# Side-chain replacements in an antibody Fv against a cupin protein

The starting design is an antibody Fv whose heavy chain (HC) and light chain (LC) loops sit across helices and loops of the target, a cupin type-2 domain-containing protein. All structures and effects on binding described here come from computation, with no experiment behind them.

Target sequence: MSGIRTDFAPVLTRGAEAETTSDPSSTMTLLADSETTGGLLTCYRSTFAEGAVGAPAHYHTRAAEMFHVIDGSLRVLLGEAVTVLNAGDFLLVPPHTPHAFAAAPGCTADVLFTFTPGMARFDYLRLLGRVMRGEAGFEEIKASSERFDNHYVDSPAWNAALAAG

Starting design: VH: EVQLVQSGPEVKKPGASIKVSCRASGYFSYFYVITWVRQAPGQGLEWMGWIFFLYGSSNSAQKFQGRVTMTTDTSTSTAYMEVRSLRSDDTAVYYCARLWDPDDKDDYFEYWGQGTLVTVSS VL: DIVMTQSPLSLPVTLGQPASISCRSSRGLDNDDGDNYLNWFQQRPGQSPRRLIHNANKRFSGVPDRFSGSGSRTDFTLKISRVEAEDVGVYYCMQGLKAVYTFGQGTKVEIK

In silico complex, binder last:
């Protein structure tokens, strides 16, 4: 019976030494990417300012995405429904499932994100930061969807929720 | 099927301010970045800046920094671009546009407003 | 920032004949994956602009196949294989490498 990898080294990332990247509404602390974990997982932590909007509606084809809320509250689109995660809550989003997230109205959020199996995720997050600073273009993000396994979709339910505040 | 409808033409005196509106109708996705471009009479296109509609995050061309403010109002689906301390060389048609679409499938989501003529004269 | 230089700035053309517009950028618009982040826009008289080409050679949906883009790095070309009367207008290149966008000066295409 195959399935469990045995050829990886322990990964320790000290929070004080971890790389960070920011956009205007959040700071991401990069803990472990797929290459470092031998493809087992990718993990980073995001802190959202009050009212910050996070990722748009999208899905992944080759990884599940896990949310663990450390503090505050996160509003999440799952498929066509919107729900709220509070501190201590855990959510697993399977592949091919549209999702989006933002700090819940009037709240901050502090969230651990994990992908399994791992994705080459840190380069995408770095690219997004560069685009926000005008150091890269939106065309590169669009061209990268297959490379980073990010597939953006329209979500009327999510757009309506964000517009309502 | 997004349409971008801009406010009507305006005449202003030097030193005044102008606030051009750009109302989106129909559906917006998360990566709806509103781009502002102007065109002086007989001249080419000049990028002014962009703003993320839902986040309010923006970036602008260096020559406009300090004079241009871009904002959004999600309750009315409207983006705004304000130019302060107007000069005669700010006379132009001002366009809002959505030039980028995250959808993997096609480019049919490029939309331009109809343009707003702003005339700055004594 | 990235300076985009078009040539010629004025292009009188004969109906049915080919036309060619050049665009040069002050730095490479390519990436390691072979993309070239250059766009071509058309502005017909009295109308808002529209994009014809992205990524140097990819036509936008609804753009006739008589329009083609080519080039890489710093040198790019827009070609119209057979000019039609509706092709009158001003054509602009725009770099998409950085989200602090810049346009070329424009090339005015007129029927002579």
């Amino acid at each position: 019976m195959s399935g469990i990898r045995t050829d990886f080294a322990p990964v320790l990332t000290r929070g004080a030494e971890a790389e960070t990247t920011s956009d205007p509404s959040s700071t991401m602390t990069l803990l472990a990417d797929s290459e470092t974990t031998g493809g087992l997982l990718t993990c980073y932590r995001s802190t959202f300012a009050e009212g910050a909007v996070g990722a748009p509606a999208h899905y992944h084809t080759r990884a599940a995405e896990m949310f663990h809320v450390i503090d505050g509250s996160l509003r999440v689109l799952l498929g066509e429904a919107v729900t709220v995660l509070n501190a201590g809550d855990f959510l697993l989003v399977p592949p091919h499932t549209p999702h989006a997230f933002a700090a819940a109205p009037g709240c901050t959020a502090d969230v651990l994100f994990t992908f399994t199996p791992g994705m080459a995720r840190f380069d995408y997050l770095r690219l997004l930061g560069r685009v926000m600073r005008g150091e890269a273009g939106f065309e590169e993000i669009k061209a990268s969807s297959e490379r980073f396994d990010n597939h953006y979709v329209d979500s009327p339910a999510w757009n309506a929720a964000l517009a309502a505040g | 099927e997004v349409q971008l409808v801009q406010s009507g033409p305006e005449v202003k005196k030097p030193g005044a301010s102008i606030k051009v509106s750009c109302r989106a109708s129909g559906y917006f996705s998360y990566f709806y970045v509103i781009t502002w471009v102007r065109q002086a009479p007989g001249q080419g296109l000049e990028w002014m800046g962009w703003i993320f509609f839902l986040y309010g995050s923006s970036n602008s061309a260096q020559k406009f920094q300090g004079r241009v403010t871009m904002t959004t109002d999600t309750s009315t689906s409207t983006a705004y671009m304000e130019v302060r301390s107007l000069r005669s060389d700010d006379t132009a048609v001002y366009y809002c546009a959505r030039l980028w679409d995250p959808d993997d499938k096609d480019d049919y989501f490029e939309y331009w407003g109809q343009g707003t003529l702003v005339t700055v004269s004594s | 920032d990235i300076v985009m230089t078009q040539s010629p700035l004025s292009l009188p053309v004969t109906l049915g004949q080919p036309a060619s517009i050049s665009c040069r950028s002050s730095r490479g618009l390519d990436n390691d994956d072979g993309d070239n982040y250059l766009n071509w826009f058309q502005q017909r008289p009295g109308q808002s602009p529209r994009r014809l080409i992205h990524n140097a050679n990819k036509r936008f949906s609804g753009v006739p196949d008589r329009f083609s883009g080519s080039g890489s790095r710093t040198d790019f070309t827009l070609k119209i294989s057979r000019v039609e009367a509706e092709d009158v207008g001003v054509y602009y290149c725009m770099q998409g490498l950085k989200a602090v966008y810049t346009f070329g000066q424009g090339t005015k295409v007129e029927i002579k």

Numbering is sequential along each chain. Binder residues carry HC or LC, and unprefixed residues belong to the target.

At the start, target Phe138 is surrounded by HC Val33, HC Trp50, HC Phe52, HC Trp100, LC Ala99 and LC Tyr101. CDR-L3 pairs backbone to backbone with Ala136 and Gly137. CDR-H1 lies against Pro56 and Tyr152, and LC Asp33 forms a salt bridge with Arg147. This design is the current lead as the trials begin.

## Trial 1: HC phenylalanine 31 to tyrosine

Replacing HC phenylalanine 31 with tyrosine outperforms the starting design in silico. In CDR-H1, the phenylalanine rests on Pro56 and Tyr152. The tyrosine keeps Pro56, exchanges Tyr152 for Val53, Ala55, Trp158 and Leu162, and hydrogen-bonds to Trp158. Its hydroxyl plausibly anchors the ring in this mostly nonpolar patch. The replacement is carried forward.

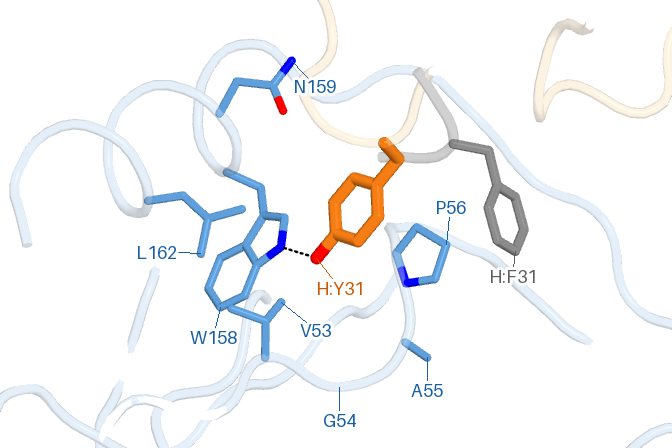
HC phenylalanine 31 (gray) to tyrosine (orange), with target residues including Val53, Pro56, Trp158 and Leu162 in blue. Dashes in these pictures mark polar contacts in a single prediction; the description keeps to bonds found in a majority of the models.

## Trial 2: HC lysine 105 to tryptophan

The predicted effect of HC lysine 105 to tryptophan is neutral. This CDR-H3 lysine only grazes Lys142, whereas tryptophan lies against His151 and Tyr152 and hydrogen-bonds to the Tyr152 backbone. However, HC Asp104 lets go of His151, and HC Asp101 loses its backbone hydrogen bond to Lys142. Gains and losses appear to cancel, and the lysine stays.

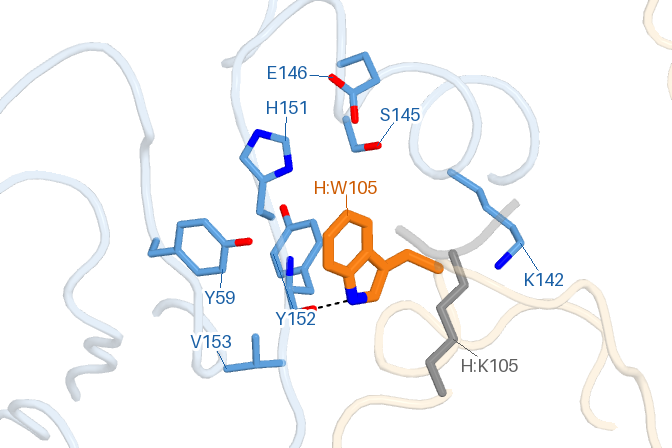
HC lysine 105 to tryptophan, near target Lys142, His151 and Tyr152.

## Trial 3: HC tyrosine 27 to tryptophan and HC tryptophan 50 to glycine

Together, HC tyrosine 27 to tryptophan and HC tryptophan 50 to glycine underperform the current lead by a wide margin in silico. Beforehand, HC Tyr27 touches Asp154 and hydrogen-bonds to Asn159, while HC Trp50 in CDR-H2 covers Met132 and Phe138. The variant cannot be placed reliably on the target, so its contacts are unknown. Removing a large ring beside Phe138 is a plausible cause, but neither replacement is tested alone. Both are dropped.

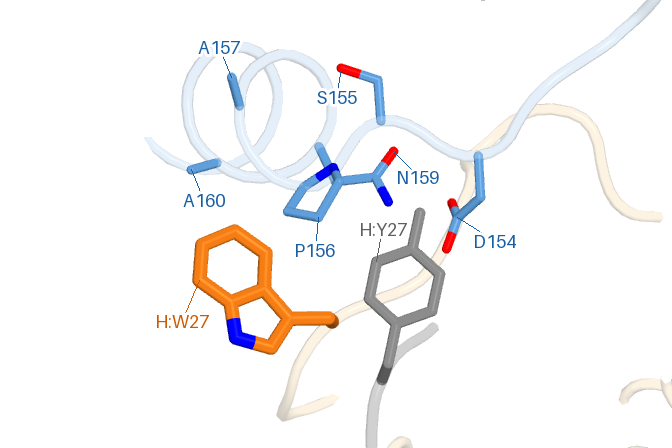
HC tyrosine 27 to tryptophan, with target Asp154, Pro156 and Asn159.

## Trial 4: HC tyrosine 31 to alanine and HC phenylalanine 52 to methionine

Pairing HC tyrosine 31 to alanine with HC phenylalanine 52 to methionine leaves predicted binding about the same. Alanine retains only Pro56, and methionine in CDR-H2 keeps Met132 but loses Phe138. Nearby, HC Leu54 picks up Leu162, HC Tyr55 settles against Gly54 and HC Ser57 reaches Pro24, which may compensate for the missing rings. The current lead is unchanged.

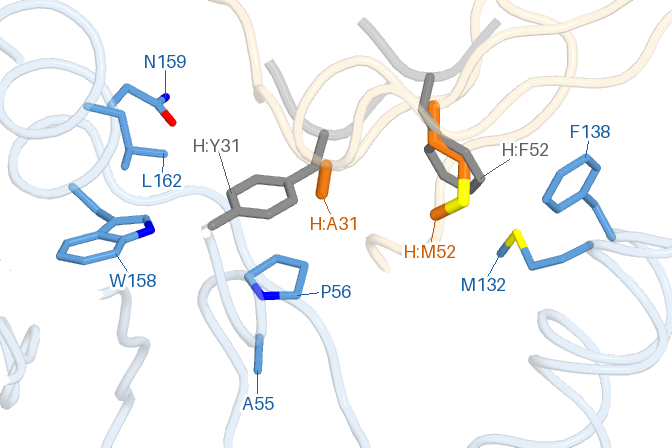
HC tyrosine 31 to alanine and HC phenylalanine 52 to methionine, with target Pro56, Met132, Phe138 and Trp158.

## Trial 5: HC proline 102 to isoleucine

HC proline 102 to isoleucine has a positive predicted effect. The proline in CDR-H3 contacts Tyr152, while the isoleucine meets Pro56, as does neighbouring HC Asp103 now. The loop gives up hydrogen bonds to Lys142 and His151 along the way. A branched nonpolar side chain on a freer backbone may simply fit this surface better. The isoleucine joins HC Tyr31 in the current lead.

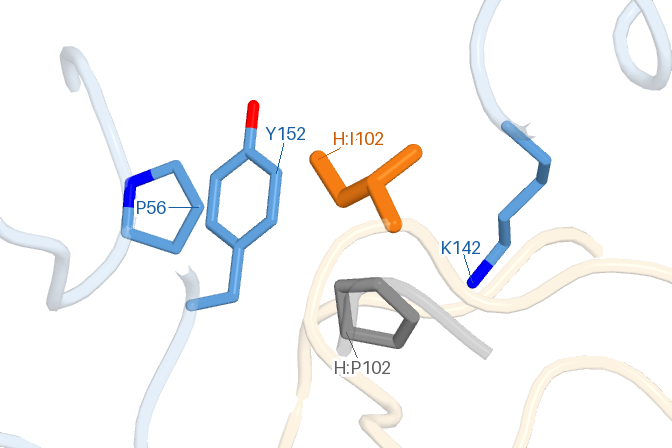
HC proline 102 to isoleucine, among target Pro56, Lys142 and Tyr152.

## Trial 6: HC tryptophan 100 to phenylalanine

With HC tryptophan 100 changed to phenylalanine, the design roughly matches the current lead in silico. Either ring at this CDR-H3 position sits against Phe138 and Glu139, suggesting that the smaller aromatic supplies enough surface. The tryptophan is retained.

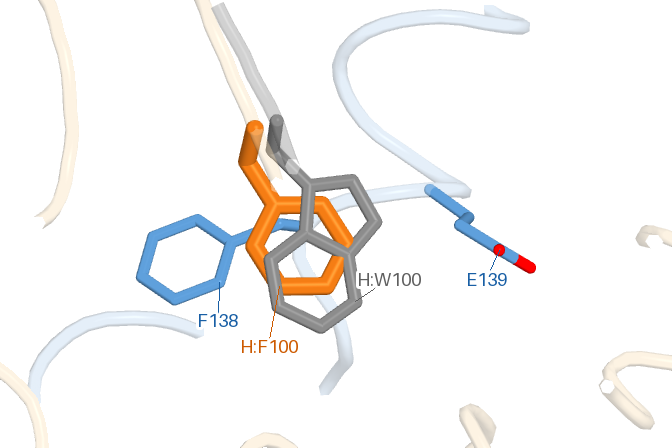
HC tryptophan 100 to phenylalanine, beside target Phe138 and Glu139.

## Trial 7: LC leucine 97 to phenylalanine

For LC leucine 97 to phenylalanine, the predicted effect is strongly negative. The leucine's backbone hydrogen-bonds to that of Gly137, but the phenylalanine makes no lasting contact with the target. HC Trp50 also loses Met132, and LC Tyr37 loses Glu140. The bulkier ring probably displaces CDR-L3, which is one way a side chain can break a bond made by the backbone. The leucine stays.

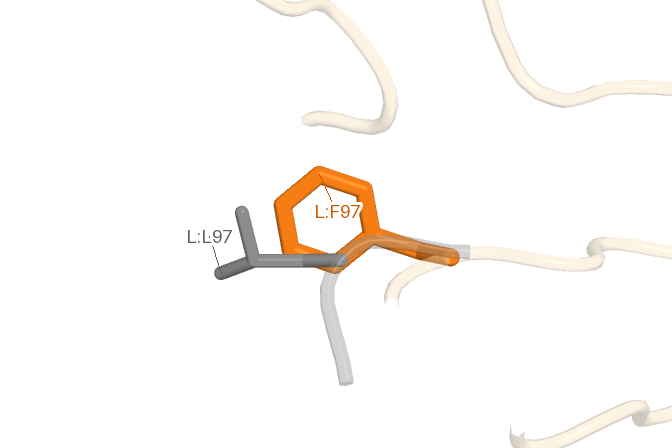
LC leucine 97 to phenylalanine, with no target residue near enough to draw.

## Trial 8: HC phenylalanine 28 to isoleucine

The replacement of HC phenylalanine 28 by isoleucine underperforms in silico. The CDR-H1 phenylalanine merely brushes Asn159, and the isoleucine has no consistent target contact. So small a change in contacts does not explain the result. The replacement is discarded.

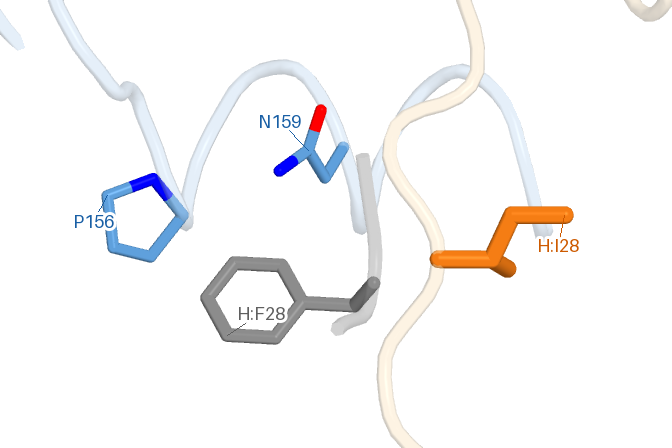
HC phenylalanine 28 to isoleucine, near target Pro156 and Asn159.

## Trial 9: LC aspartate 35 to tryptophan

Changing LC aspartate 35 to tryptophan makes little predicted difference. The aspartate in CDR-L1 scarcely reaches Ala143, while the tryptophan leans on it. LC Asn31 gains a hydrogen bond to Glu140, but LC Asp33 also ends up near that acidic residue, and the repulsion may offset the gains. The current lead stands.

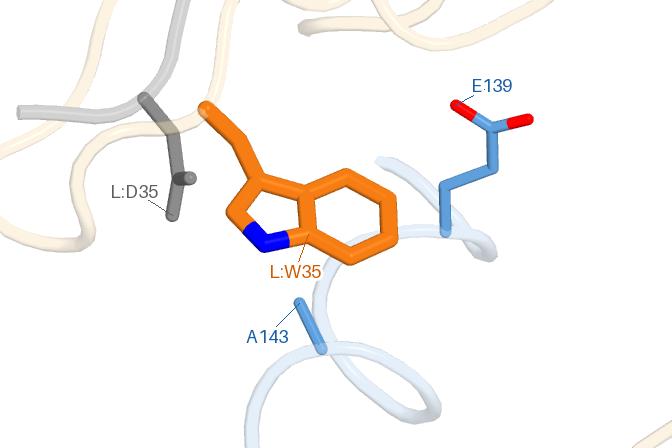
LC aspartate 35 to tryptophan, with target Glu139 and Ala143.

## Trial 10: HC aspartate 101 to glutamine and HC aspartate 104 to glutamine

Converting both HC aspartate 101 and HC aspartate 104 to glutamine is neutral in silico. The first position still skims Lys142, and the second keeps its backbone hydrogen bond to it. That bond does not need an acidic side chain, which may be why CDR-H3 tolerates the loss of charge. Neither replacement is kept.

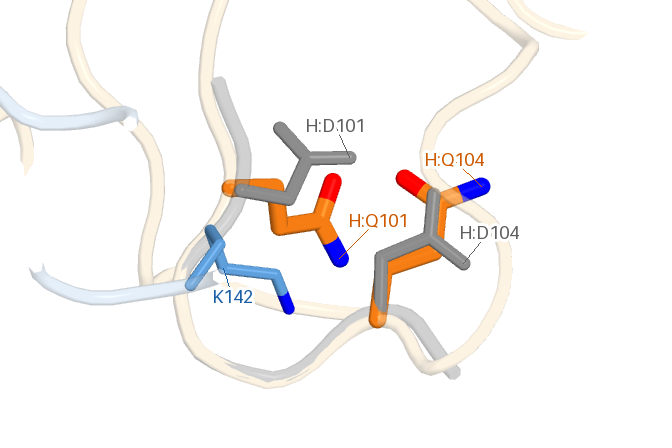
HC aspartate 101 to glutamine and HC aspartate 104 to glutamine, with target Lys142.

## Trial 11: HC phenylalanine 28 to isoleucine and LC glycine 96 to aspartate

HC phenylalanine 28 to isoleucine, now combined with LC glycine 96 to aspartate, comes out about level with the current lead in silico. HC Ile28 brushes Asn159 much as the phenylalanine does. LC Gly96 lightly touches Gly137, whereas the aspartate brings its negative charge close to Glu139. LC Tyr101 loses its hold on Phe138, and HC Trp100 gains Lys142. These contacts do not explain why the pair fares better than the isoleucine alone. The pair is not carried forward.

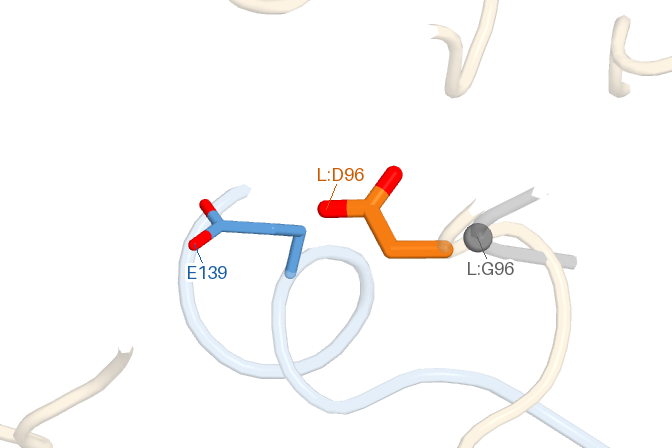
LC glycine 96 to aspartate, beside target Glu139.

## Trial 12: HC tyrosine 31 to phenylalanine and LC lysine 98 to leucine

The joint predicted effect of HC tyrosine 31 to phenylalanine and LC lysine 98 to leucine is negative. In CDR-L3, leucine contacts Glu135 just as lysine does. HC Phe31 keeps Pro56 but loses Val53, Leu162 and Trp158, hydrogen bond included. Trial 1 points to the missing hydroxyl as the likely cause, though the leucine may contribute. Both replacements are dropped.

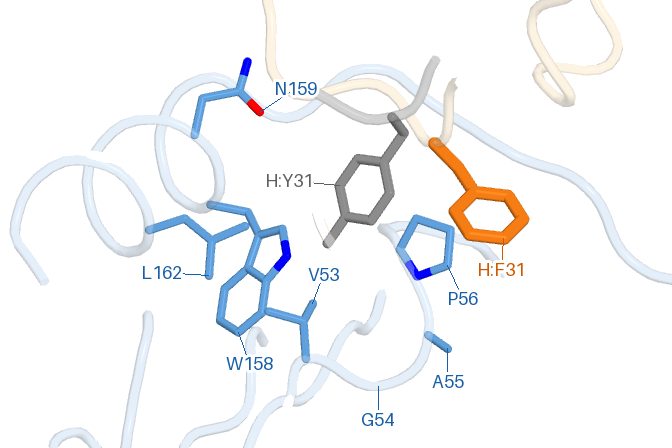
HC tyrosine 31 to phenylalanine, with target Val53, Pro56, Trp158 and Leu162.

## Trial 13: HC tyrosine 55 to lysine and HC asparagine 59 to aspartate

A design carrying HC tyrosine 55 to lysine and HC asparagine 59 to aspartate heavily underperforms in silico. In CDR-H2, the tyrosine rests on Val53 and hydrogen-bonds to the Gly54 backbone. Lysine still touches Val53, bonds to its backbone and adds a salt bridge with Asp23. HC Asp59, like the asparagine, has only glancing contact with Arg133 and Gly134.

Elsewhere, HC Tyr31 loses its packing against Trp158, and LC Ala99 loses Phe138. The salt bridge seems not to repay these losses, but the two replacements cannot be judged separately. Neither is kept.

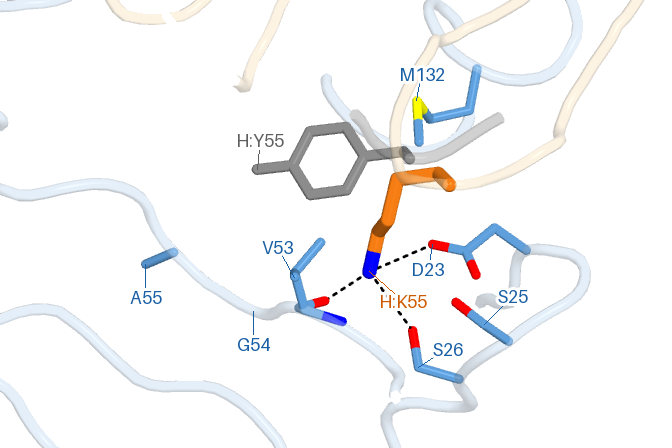
HC tyrosine 55 to lysine, near target Asp23, Val53 and Gly54.

## Trial 14: LC lysine 98 to proline

LC lysine 98 to proline has a large negative predicted effect. The lysine lies along Glu135, which the proline hardly reaches. Adjacent LC Leu97 loses its backbone hydrogen bond with Gly137, and HC Trp50 loses Met132, both as in trial 7. Proline restricts backbone angles and probably bends CDR-L3 away from the shape that pairs with the target loop. The lysine remains.

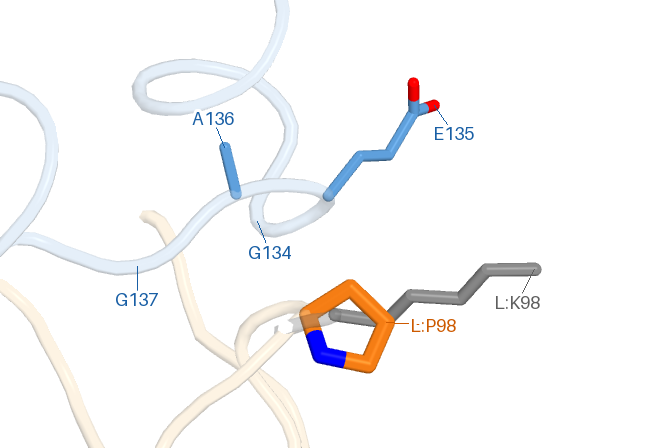
LC lysine 98 to proline, alongside target Gly134, Glu135, Ala136 and Gly137.

## Trial 15: HC tyrosine 31 to leucine

In silico, HC tyrosine 31 to leucine underperforms the current lead. Leucine contacts Pro56 and Tyr152, like the original phenylalanine, and gives up Val53, Trp158 and Leu162. It also cannot form the hydrogen bond to Trp158, so nonpolar bulk alone appears not to reproduce the tyrosine's fit. The tyrosine stays.

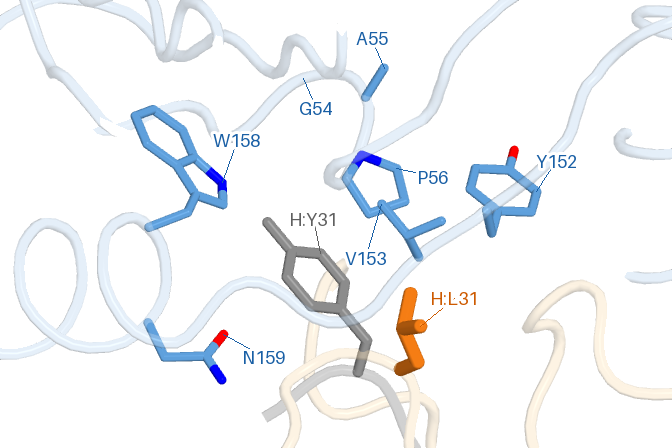
HC tyrosine 31 to leucine, with target Pro56, Tyr152 and Trp158.

## Trial 16: HC aspartate 103 to phenylalanine and LC aspartate 32 to glutamate

Combined, HC aspartate 103 to phenylalanine and LC aspartate 32 to glutamate outperform the current lead in silico. HC Asp103 touches Pro56 and Tyr152, and the phenylalanine extends this to Val153 and Asp154 while removing a negative charge near the latter. In CDR-L1, LC Asp32 has no stable partner, but the longer glutamate forms a salt bridge with Arg147. HC Tyr27 also gains contact with Asp154, although LC Tyr101 loses Phe138. Either replacement could account for the gain, and both are carried forward.

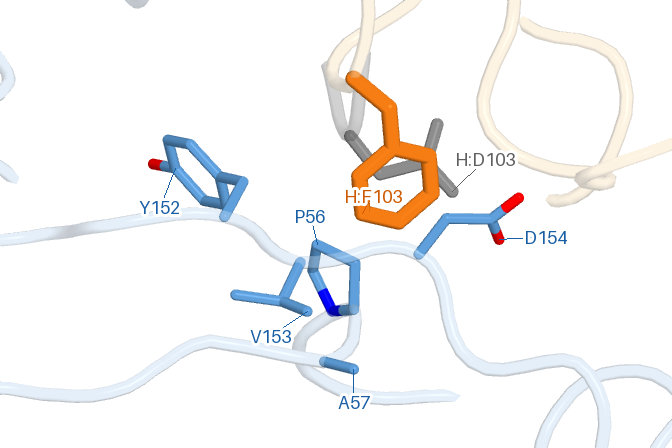
HC aspartate 103 to phenylalanine, with target Pro56, Tyr152, Val153 and Asp154.

## The final design

The best design overall carries HC phenylalanine 31 to tyrosine, HC proline 102 to isoleucine, HC aspartate 103 to phenylalanine and LC aspartate 32 to glutamate. It far outperforms the starting design in silico, and its interface is predicted with confidence. In this model HC Ile102 rests on Tyr152, with HC Phe103 covering Pro56.

Final design: VH: EVQLVQSGPEVKKPGASIKVSCRASGYFSYYYVITWVRQAPGQGLEWMGWIFFLYGSSNSAQKFQGRVTMTTDTSTSTAYMEVRSLRSDDTAVYYCARLWDIFDKDDYFEYWGQGTLVTVSS VL: DIVMTQSPLSLPVTLGQPASISCRSSRGLDNEDGDNYLNWFQQRPGQSPRRLIHNANKRFSGVPDRFSGSGSRTDFTLKISRVEAEDVGVYYCMQGLKAVYTFGQGTKVEIK

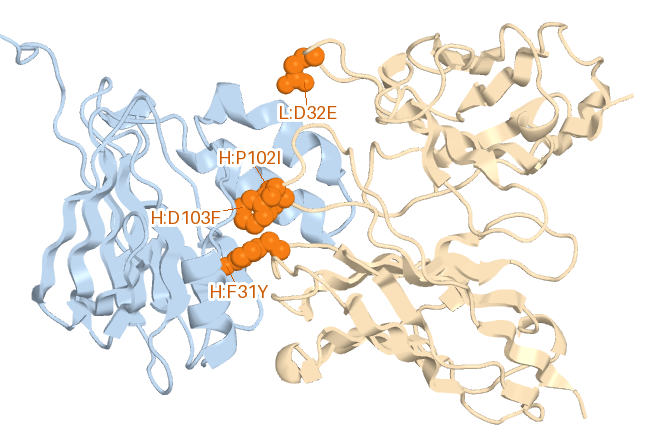
The whole final complex, with the target in pale blue, the binder in pale orange and side chains that differ from the start as orange spheres.

## What this target wants from a binder

The predictions favor nonpolar coverage of two patches. Around Met132 and Phe138, the modelled interface relies on the rings of HC Trp50, HC Phe52 and HC Trp100, with phenylalanine tolerated at the last. Around Pro56, Tyr152 and Trp158, they favor isoleucine over proline at HC 102 and tyrosine over phenylalanine or leucine at HC 31, although alanine there is tolerated alongside HC Met52. An aromatic at HC 103 and a longer acid at LC 32, reaching Arg147, are favored as a pair.

The predictions also favor a CDR-L3 that keeps its backbone paired with Ala136 and Gly137, which argues against phenylalanine at LC 97 and proline at LC 98. They disfavor HC Ile28 on its own, HC Trp27 with HC Gly50, and HC Lys55 with HC Asp59. Tryptophans at the lightly engaged HC 105 and LC 35 bring no predicted benefit, so a new contact is best weighed against what it disturbs elsewhere.